Interviewer: An arginine sits on one helix of our target, a DUF2384 domain-containing protein, between a hydrophobic patch and a proline-bearing loop. Facing it is a minibinder of 67 residues.

The target sequence is: MDAMSPQDRGHLATLIVTLLGNWGLSLNDQVRLLGMPAGTRARSMRRHFEGEPLPDDPGVNERIEHLVGIADALRTSYPQNPQMGPIWMNRANRHLNGRTPVAVMVEDDLQGILAVRKELDCAFGWSVDEARQDADAR

The starting binder is: SMTASDLFKIADKLKEEFEKNGGSPEEFDKASEEAVEEAEKEGGLTEEQRRLLEILLILGYYILFAN

Modelled complex:
Amino acid sequence: MDAMSPQDRGHLATLIVTLLGNWGLSLNDQVRLLGMPAGTRARSMRRHFEGEPLPDDPGVNERIEHLVGIADALRTSYPQNPQMGPIWMNRANRHLNGRTPVAVMVEDDLQGILAVRKELDCAFGWSVDEARQDADAR
Amino acid sequence: SMTASDLFKIADKLKEEFEKNGGSPEEFDKASEEAVEEAEKEGGLTEEQRRLLEILLILGYYILFAN
Repeated sequence: MDAMSPQDRGHLATLIVTLLGNWGLSLNDQVRLLGMPAGTRARSMRRHFEGEPLPDDPGVNERIEHLVGIADALRTSYPQNPQMGPIWMNRANRHLNGRTPVAVMVEDDLQGILAVRKELDCAFGWSVDEARQDADAR
Repeated sequence: SMTASDLFKIADKLKEEFEKNGGSPEEFDKASEEAVEEAEKEGGLTEEQRRLLEILLILGYYILFAN
């Protein structure tokens, strides 16, 4: 964290906000999803998009890490179809009791983010199960 | 040794190359893996530096191809 300049932190903020916009999150939902400090207004996300650093707050940083992990899991799950990321995030999901992943993350806060990440990791569950079953065969 | 700004430059250069010349998501992923390997060879990356570079490349992927 201390290794990044304010300009670098602002550049990262722009990238994160762009990702969330691509998933279709409203500015108000972005504030909620990132766990921004109490009183943060939706319109402040415009400044973050323009390069104002996100708060150096442990809760915000934790959520960013999981959100990037979700993005990475989407990339590896749908490697030839990056457009599936936004589509998947906004499609009702049977394993999330019929809610969309975006809705789960916004409504259930950190636990929702973790549930969505686990659903994508569960999509790789065959790989984890096969690795465990094949541990002795390796 | 590498700075955070150096890592941003690596990721930006790759993104700009694909914006200019085009390319597939798979080509970007391969080029990203090569960029990480090249940075490791040039002086090694701490765990934190490698993580930051990987994050920047993942974000670049989605900015390029899922807009």

How do they meet?

Designer: All structures and outcomes here are computed predictions, with no measurement behind them. That arginine, the target's Arg75, meets binder residues Asp29, Tyr61 and Tyr62. The binder's third helix covers the hydrophobic patch, while its first lies along the target's N-terminal stretch.

Interviewer: With that binder as the baseline, what does G43A/I55S do? Gly43 has no lasting target contact, and Ile55 rests against the target's Val68.

Designer: The variant ranks higher and becomes the baseline, so both edits carry forward. Ala43 stays off the target, and Ser55 only grazes Val68. The binder's Leu59 now reaches Val68, while its Asp12 and Tyr62 pick up the target's His11 and Leu74, respectively. A smaller residue at 55 may let the helix settle, and alanine may steady the second helix, but their effects cannot be separated.

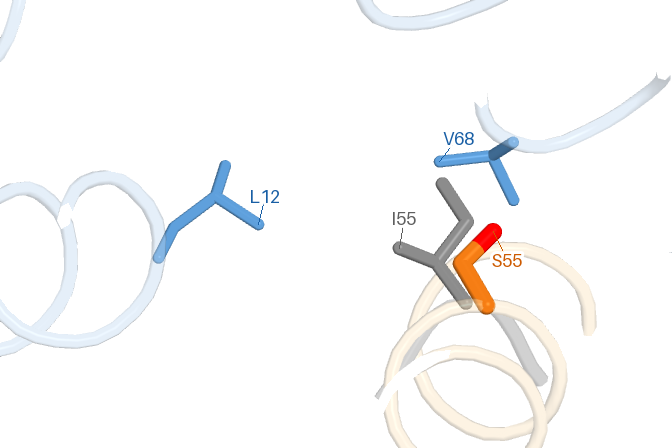
I55S beside target Leu12 and Val68, with the old side chain gray, the new one orange and target residues blue. These views use one predicted model apiece and draw its polar contacts as dashes; the text follows the consensus of the predictions, so the two can differ.

Interviewer: What about L7R/D12E? In the binder's first helix, Leu7 brushes the target's Met1 and Asp12 lies against its His11.

Designer: It ranks far lower, and the binder cannot be placed reliably, so there are no contacts to explain why. Possibly arginine disrupts packing that leucine provides within the binder.

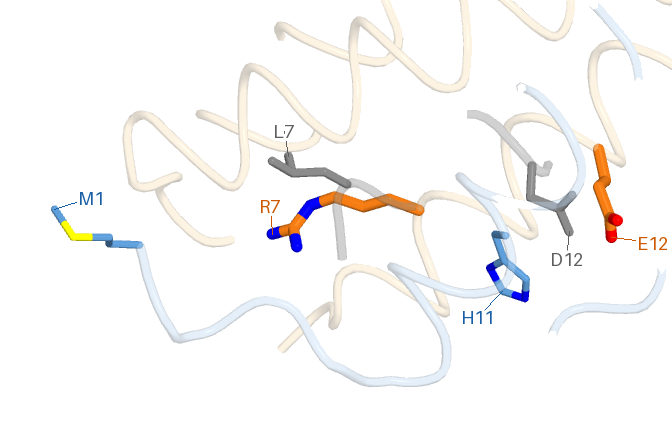
L7R/D12E near target Met1 and His11.

Interviewer: In F8R/E26K, binder Phe8 starts out among the target's Met4, Asp8, His11 and Leu12, and Glu26 touches target Gln80. What happens?

Designer: A large predicted loss. Arg8 forms a salt bridge with target Asp8 and hydrogen bonds to target Ser5 and Gln7, but leaves the ring's other partners. Lys26 hardly reaches Gln80, and the binder's Ser5 loses a hydrogen bond to Asp8. The new polar contacts seem a poor exchange for aromatic packing.

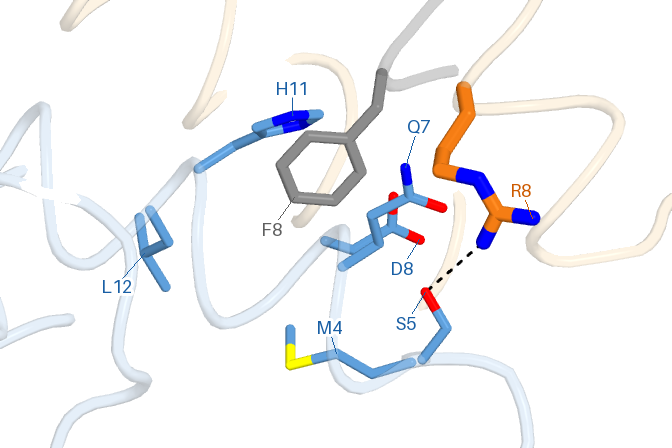
F8R among target Met4, Ser5, Gln7, Asp8, His11 and Leu12.

Interviewer: And L52F/Y61H, on the third helix? Leu52 contacts target Met1, and Tyr61 spans target Arg75 and Pro82.

Designer: That is predicted to impair binding greatly. Phe52 adds the target's Met4, but His61 keeps only Arg75. The smaller, more polar ring may fail to cover Pro82, though the extra bulk at 52 could also cost something.

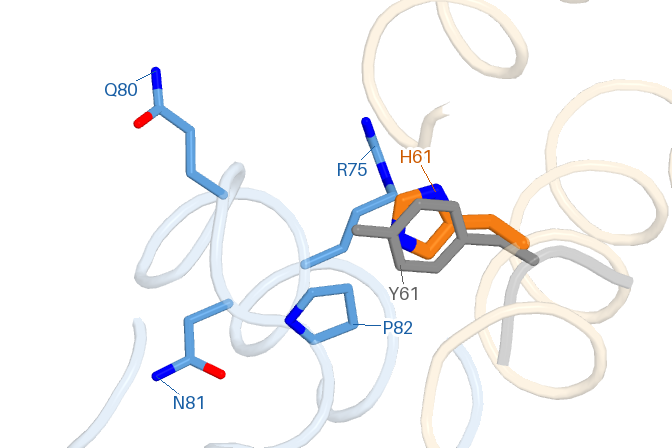
Y61H beside target Arg75, Gln80, Asn81 and Pro82.

Interviewer: F65V/N67Y changes the binder's tail. Phe65 leans on target Pro82, its backbone hydrogen bonding to Gln83, while Asn67 skims target Asn22 and Gln83.

Designer: It ranks lower. Val65 keeps both contacts, and Tyr67 finds no steady partner. The binder's Ala66 loses target Asn22 and Pro82, which suggests the tail sits less snugly.

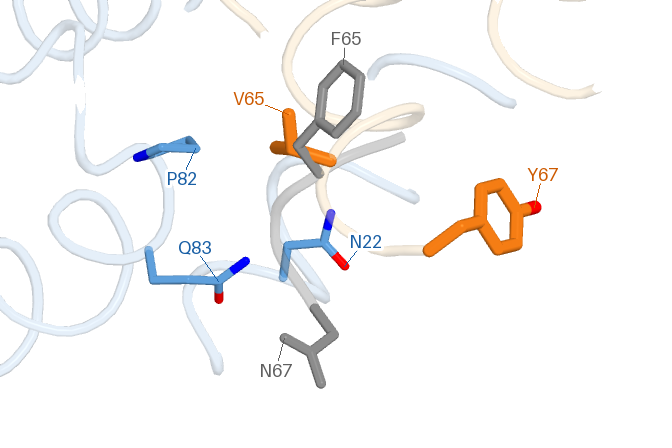
F65V/N67Y near target Asn22, Pro82 and Gln83.

Interviewer: How does F65L/N67A fare, starting from those same contacts?

Designer: It ranks about level, so the baseline stays. Leu65 still covers target Pro82 without the backbone bond, and Ala67 grazes target Gln83. Some packing on the target's Leu19 also goes. An aromatic ring at 65 appears dispensable.

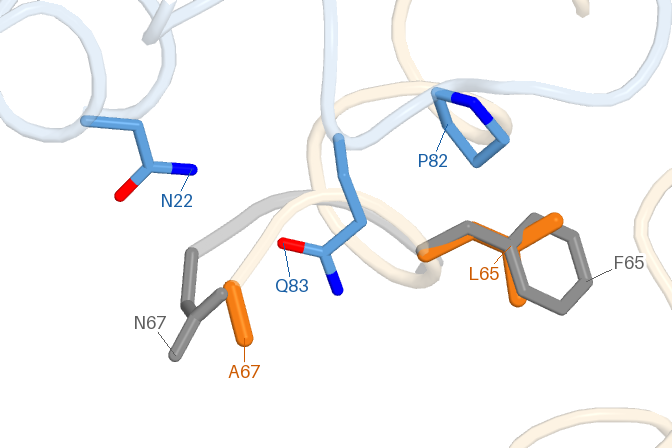
F65L/N67A near target Asn22, Pro82 and Gln83.

Interviewer: Take F8W/E48A/Y62K. Phe8 sits in its cluster around target His11, and Glu48 touches target Met1. Tyr62 contacts the target's Leu19, Ala71, Leu74, Arg75 and Pro82, and hydrogen bonds to the Arg75 backbone.

Designer: The predicted loss is large, and no dependable arrangement emerges. Lysine would put a charge into a mostly nonpolar pocket, and tryptophan might crowd position 8, but neither is tested alone.

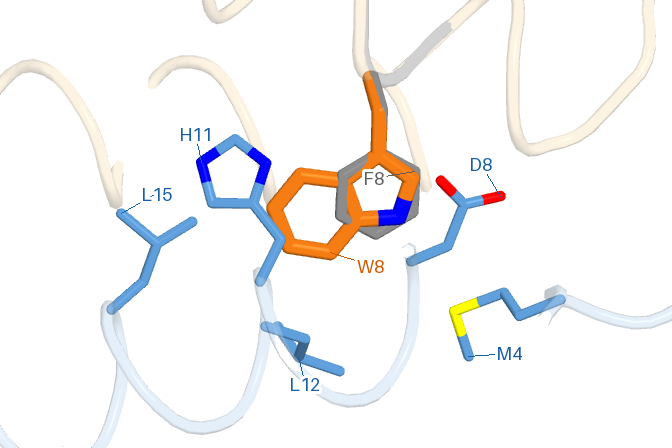
F8W laid onto the baseline pose, with target Met4, Asp8, His11, Leu12 and Leu15.

Interviewer: What of L59I/Y61W/N67D? Leu59 nestles among target Leu15, Ile16, Leu19 and Val68, Tyr61 spans Arg75 and Pro82, and Asn67 skims Asn22 and Gln83.

Designer: It is predicted to diminish binding. Ile59 loses target Ile16 and Leu19, Trp61 adds target Pro79, and Asp67 remains peripheral. The binder's Tyr62 also comes away from Pro82. Isoleucine branches nearer the backbone than leucine, so it may fill the hydrophobic patch less well.

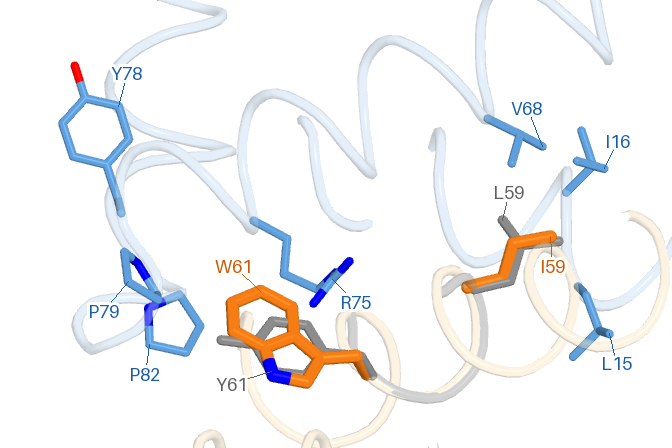
L59I/Y61W with target Leu15, Ile16, Val68, Arg75, Pro79 and Pro82.

Interviewer: And L7W/F65L, where Leu7 just reaches target Met1 and Phe65 meets target Pro82 and Gln83?

Designer: This variant ranks far lower. Leu65 keeps Pro82 and Trp7 has no stable target contact, but the binder shifts, pulling its Phe8 off the target's Met4 and Asp8. Since F65L is tolerated alongside N67A, tryptophan is the likelier cause, perhaps by displacing the first helix.

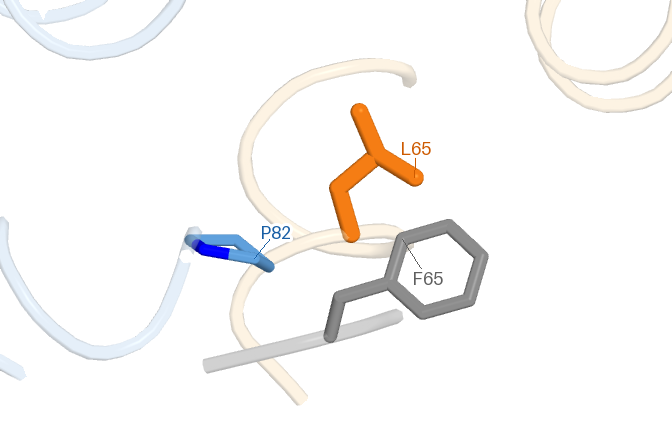
F65L against target Pro82.

Interviewer: In S5V/A66Q, the binder's Ser5 hydrogen bonds to target Asp8. Ala66 touches target Pro82 and Pro86, with a backbone bond to Asn22. What is the result?

Designer: It is predicted to diminish binding sharply. Val5 only brushes Asp8, while Gln66 bonds to Asn22 and keeps Pro86 but leaves Pro82. Losing the serine hydroxyl, crowding the prolines, or both could account for it.

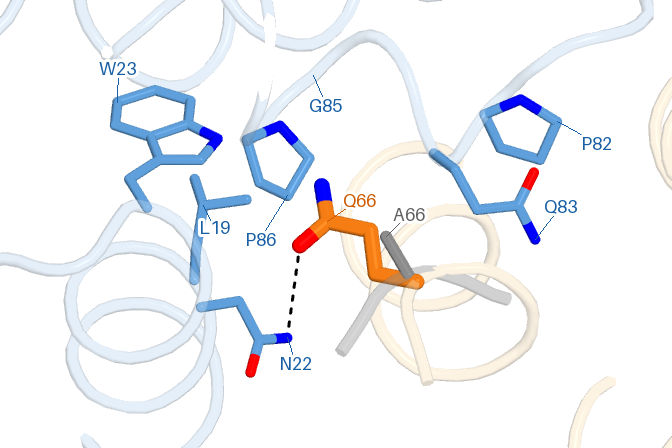
A66Q among target Leu19, Asn22, Pro82 and Pro86.

Interviewer: How about E48I/I58W/I63N? Glu48 meets target Met1, Ile58 lies on target Ala71 and Asp72, and Ile63 on target Leu15 and Thr18.

Designer: A large predicted loss, with the binder's placement uncertain. Tryptophan may be too big where the helices meet, and asparagine would remove nonpolar cover from Leu15, but those are inferences from the baseline.

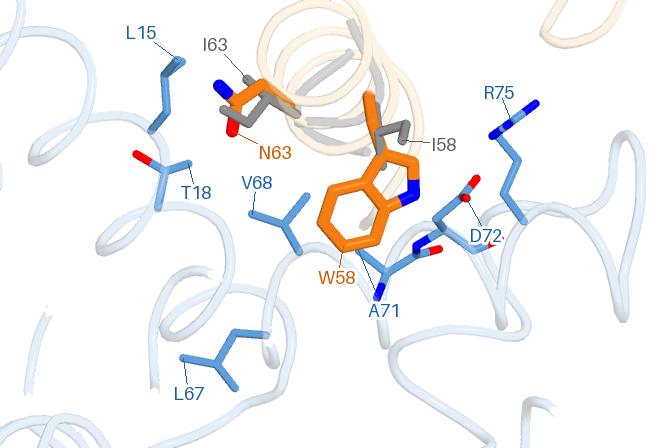
I58W/I63N laid onto the baseline pose, with target Leu15, Thr18, Ala71 and Asp72.

Interviewer: E40D/Q49E edits Glu40, which has no regular target partner, and Gln49, which touches target Met1.

Designer: The ranking is essentially unchanged, and the baseline stands. Asp40 stays out of contact and Glu49 retains Met1. These conservative edits seem tolerated, even though binder Leu59 and Ala66 lose contacts with target Leu19 and Asn22.

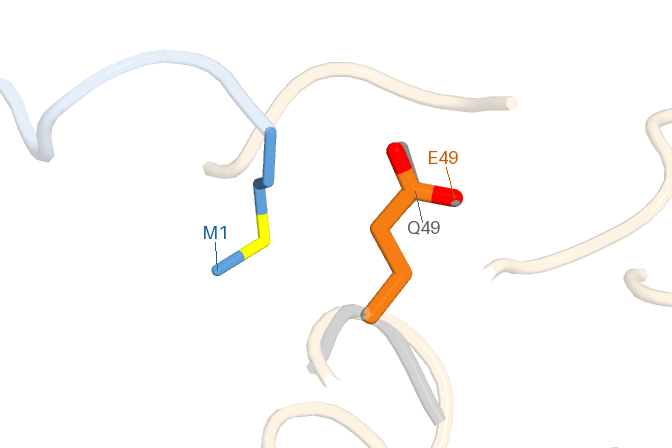
Q49E beside target Met1.

Interviewer: What does S55E/L56Q/A66R do? Ser55 grazes target Val68, Leu56 lightly meets target Leu12 and Leu15, and Ala66 sits by target Asn22, Pro82 and Pro86.

Designer: It ranks far lower and yields no trustworthy pose. All three edits bring long polar or charged side chains toward largely nonpolar surface, where shedding water would probably be costly.

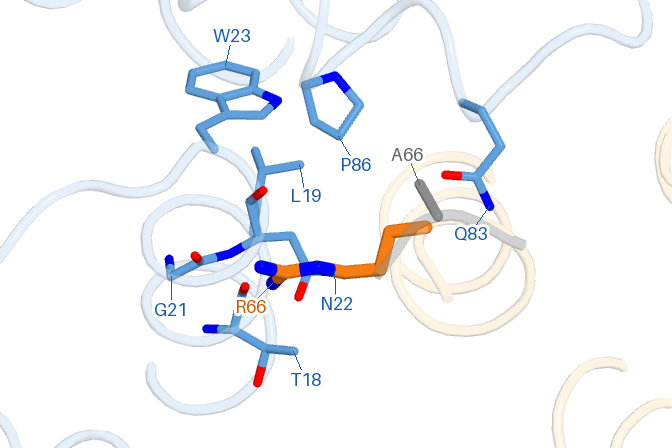
A66R laid onto the baseline pose, with target Leu19, Asn22, Trp23 and Pro86.

Interviewer: And S5E/S55G, replacing the serines that bond to target Asp8 and graze target Val68?

Designer: There is no appreciable predicted change, and neither edit is kept. Glu5 hydrogen bonds to Asp8 through its backbone, and Gly55 still skims Val68. Position 55 apparently needs little side chain, and serine is not the only option at 5.

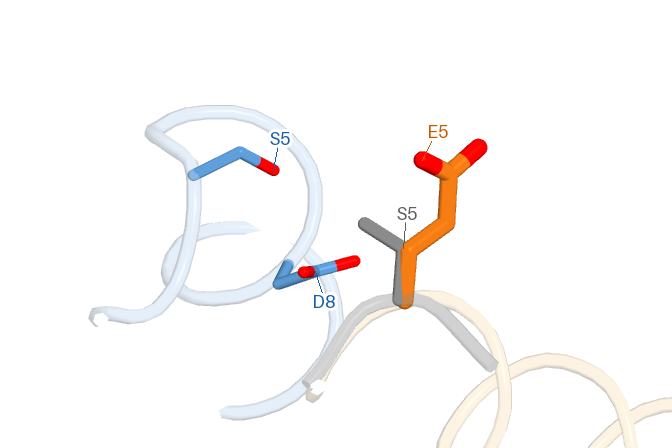
S5E near the target's Ser5 and Asp8.

Interviewer: Consider S5D/Q49D/F65Q. Binder Ser5 bonds to target Asp8, Gln49 touches target Met1, and Phe65 meets target Pro82 and Gln83.

Designer: It is predicted to impair binding severely. The binder moves, Asp5 loses contact, and Asp49 only brushes target Met1 and Ala3. Gln65 keeps Pro82 and bonds to the backbone of target Pro79, but binder Phe8 leaves target Met4 and Leu12. That loosening of the first helix may explain the loss, whichever edit causes it.

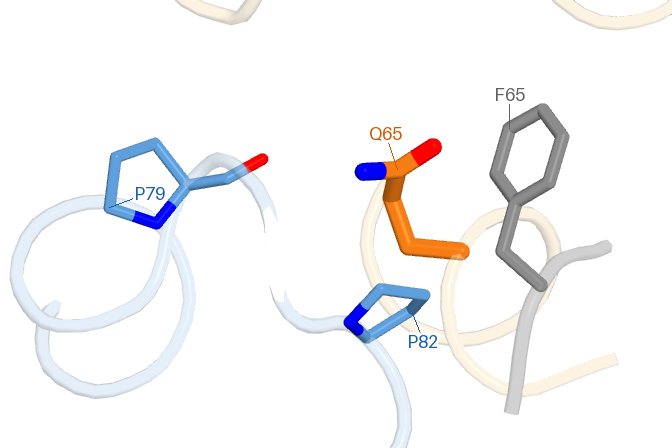
F65Q beside target Pro79 and Pro82.

Interviewer: What about L7K/D29E/E48M? Asp29 forms a salt bridge with target Arg75, while Glu48 and, faintly, Leu7 touch target Met1.

Designer: It ranks far lower, with no reliable model of the complex. The longer glutamate might misalign the salt bridge. However, every replacement of Leu7 so far accompanies a large loss, so disturbed packing within the binder is also plausible.

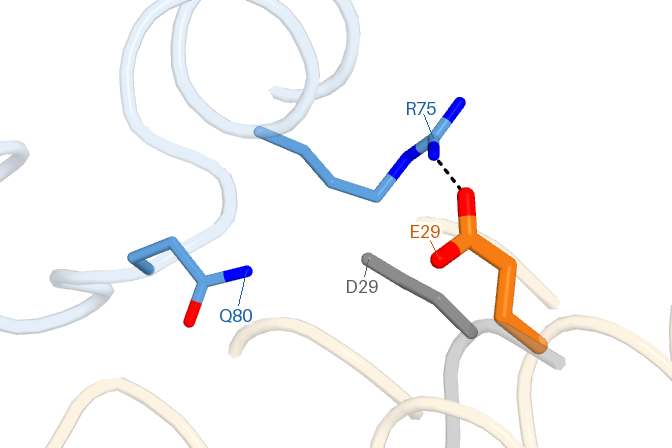
D29E laid onto the baseline pose, with target Arg75 and Gln80.

Interviewer: In K15M/P25K/Y61Q, Lys15 grazes target Leu15, Pro25 rests on target Pro82, and Tyr61 spans target Arg75 and Pro82. How does it compare?

Designer: A large predicted loss. Met15 has no steady contact, Lys25 bonds to the backbone of target Pro79, and Gln61 keeps only Arg75. Binder Tyr62 also loses its hold on Arg75. As with histidine at 61, uncovering Pro82 is a likely contributor.

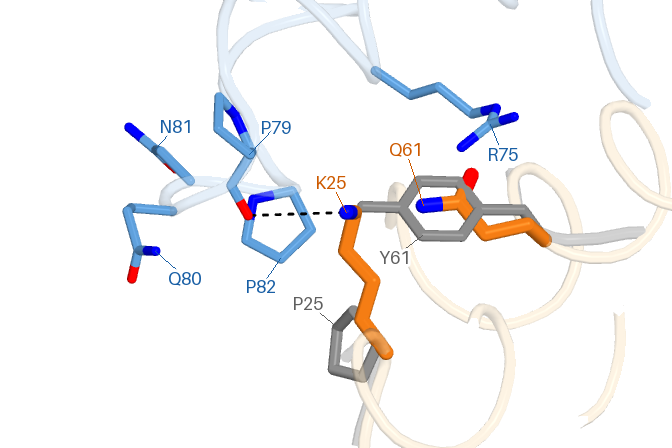
P25K/Y61Q with target Arg75, Pro79, Gln80 and Pro82.

Interviewer: And A4P/Y62W/I63V? Ala4 touches target Met4, Tyr62 occupies the pocket between target Leu19 and Arg75, and Ile63 lies on target Leu15 and Thr18.

Designer: It is predicted to improve binding and becomes the baseline. Pro4 adds the target's Met1 and Asp2. Trp62 keeps tyrosine's packing partners, reaches target Gly85, and hydrogen bonds to the backbone of Ala71 instead of Arg75. Val63 touches its partners only lightly. The larger ring may fill the pocket better, and proline may suit the start of the helix, but the gain belongs to all three together.

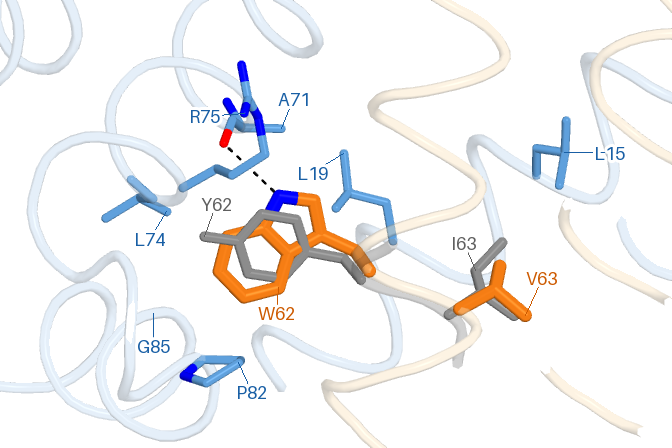
Y62W/I63V among target Leu15, Leu19, Ala71, Leu74, Arg75, Pro82 and Gly85.

Interviewer: Which design is best overall?

Designer: That one, carrying A4P/G43A/I55S/Y62W/I63V. It ranks far higher than the start, and its interface is confidently predicted.

Its sequence is: SMTPSDLFKIADKLKEEFEKNGGSPEEFDKASEEAVEEAEKEAGLTEEQRRLLESLLILGYWVLFAN

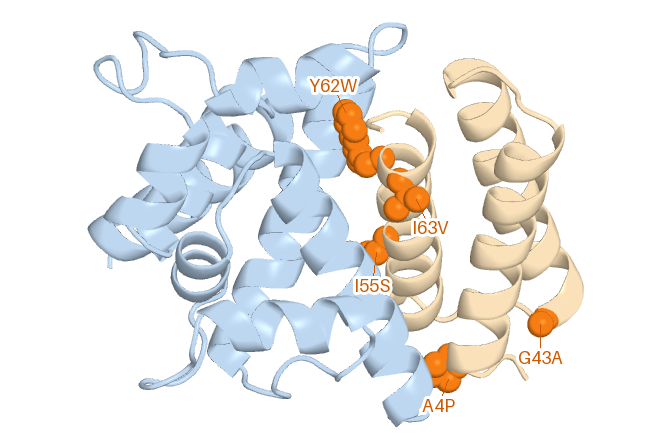
The whole final complex, with the target pale blue, the binder pale orange and side chains that differ from the start as orange spheres.

Interviewer: So what does this target want from a binder?

Designer: The predictions favor a nonpolar third-helix face, although combined edits make each position's role an inference. At binder position 62 they favor a large aromatic that can donate a hydrogen bond to the target backbone. Beside it, Ile58 and Leu59 cover the patch that includes target Leu15, Leu19, Val68 and Ala71. Binder Pro25, Tyr61 and a phenylalanine or leucine at 65 surround target Pro82, while Asp29 pairs with target Arg75.

On the first helix they favor Phe8 against target Met4, His11 and Leu12, a hydrogen bond from position 5 to target Asp8, and Pro4 by the target's N-terminus. They also favor small residues at binder positions 55 and 66, and keeping Leu7 despite its slight target contact. What they disfavor most consistently is trading nonpolar packing for polar or charged side chains, even when a new hydrogen bond or salt bridge comes with the trade.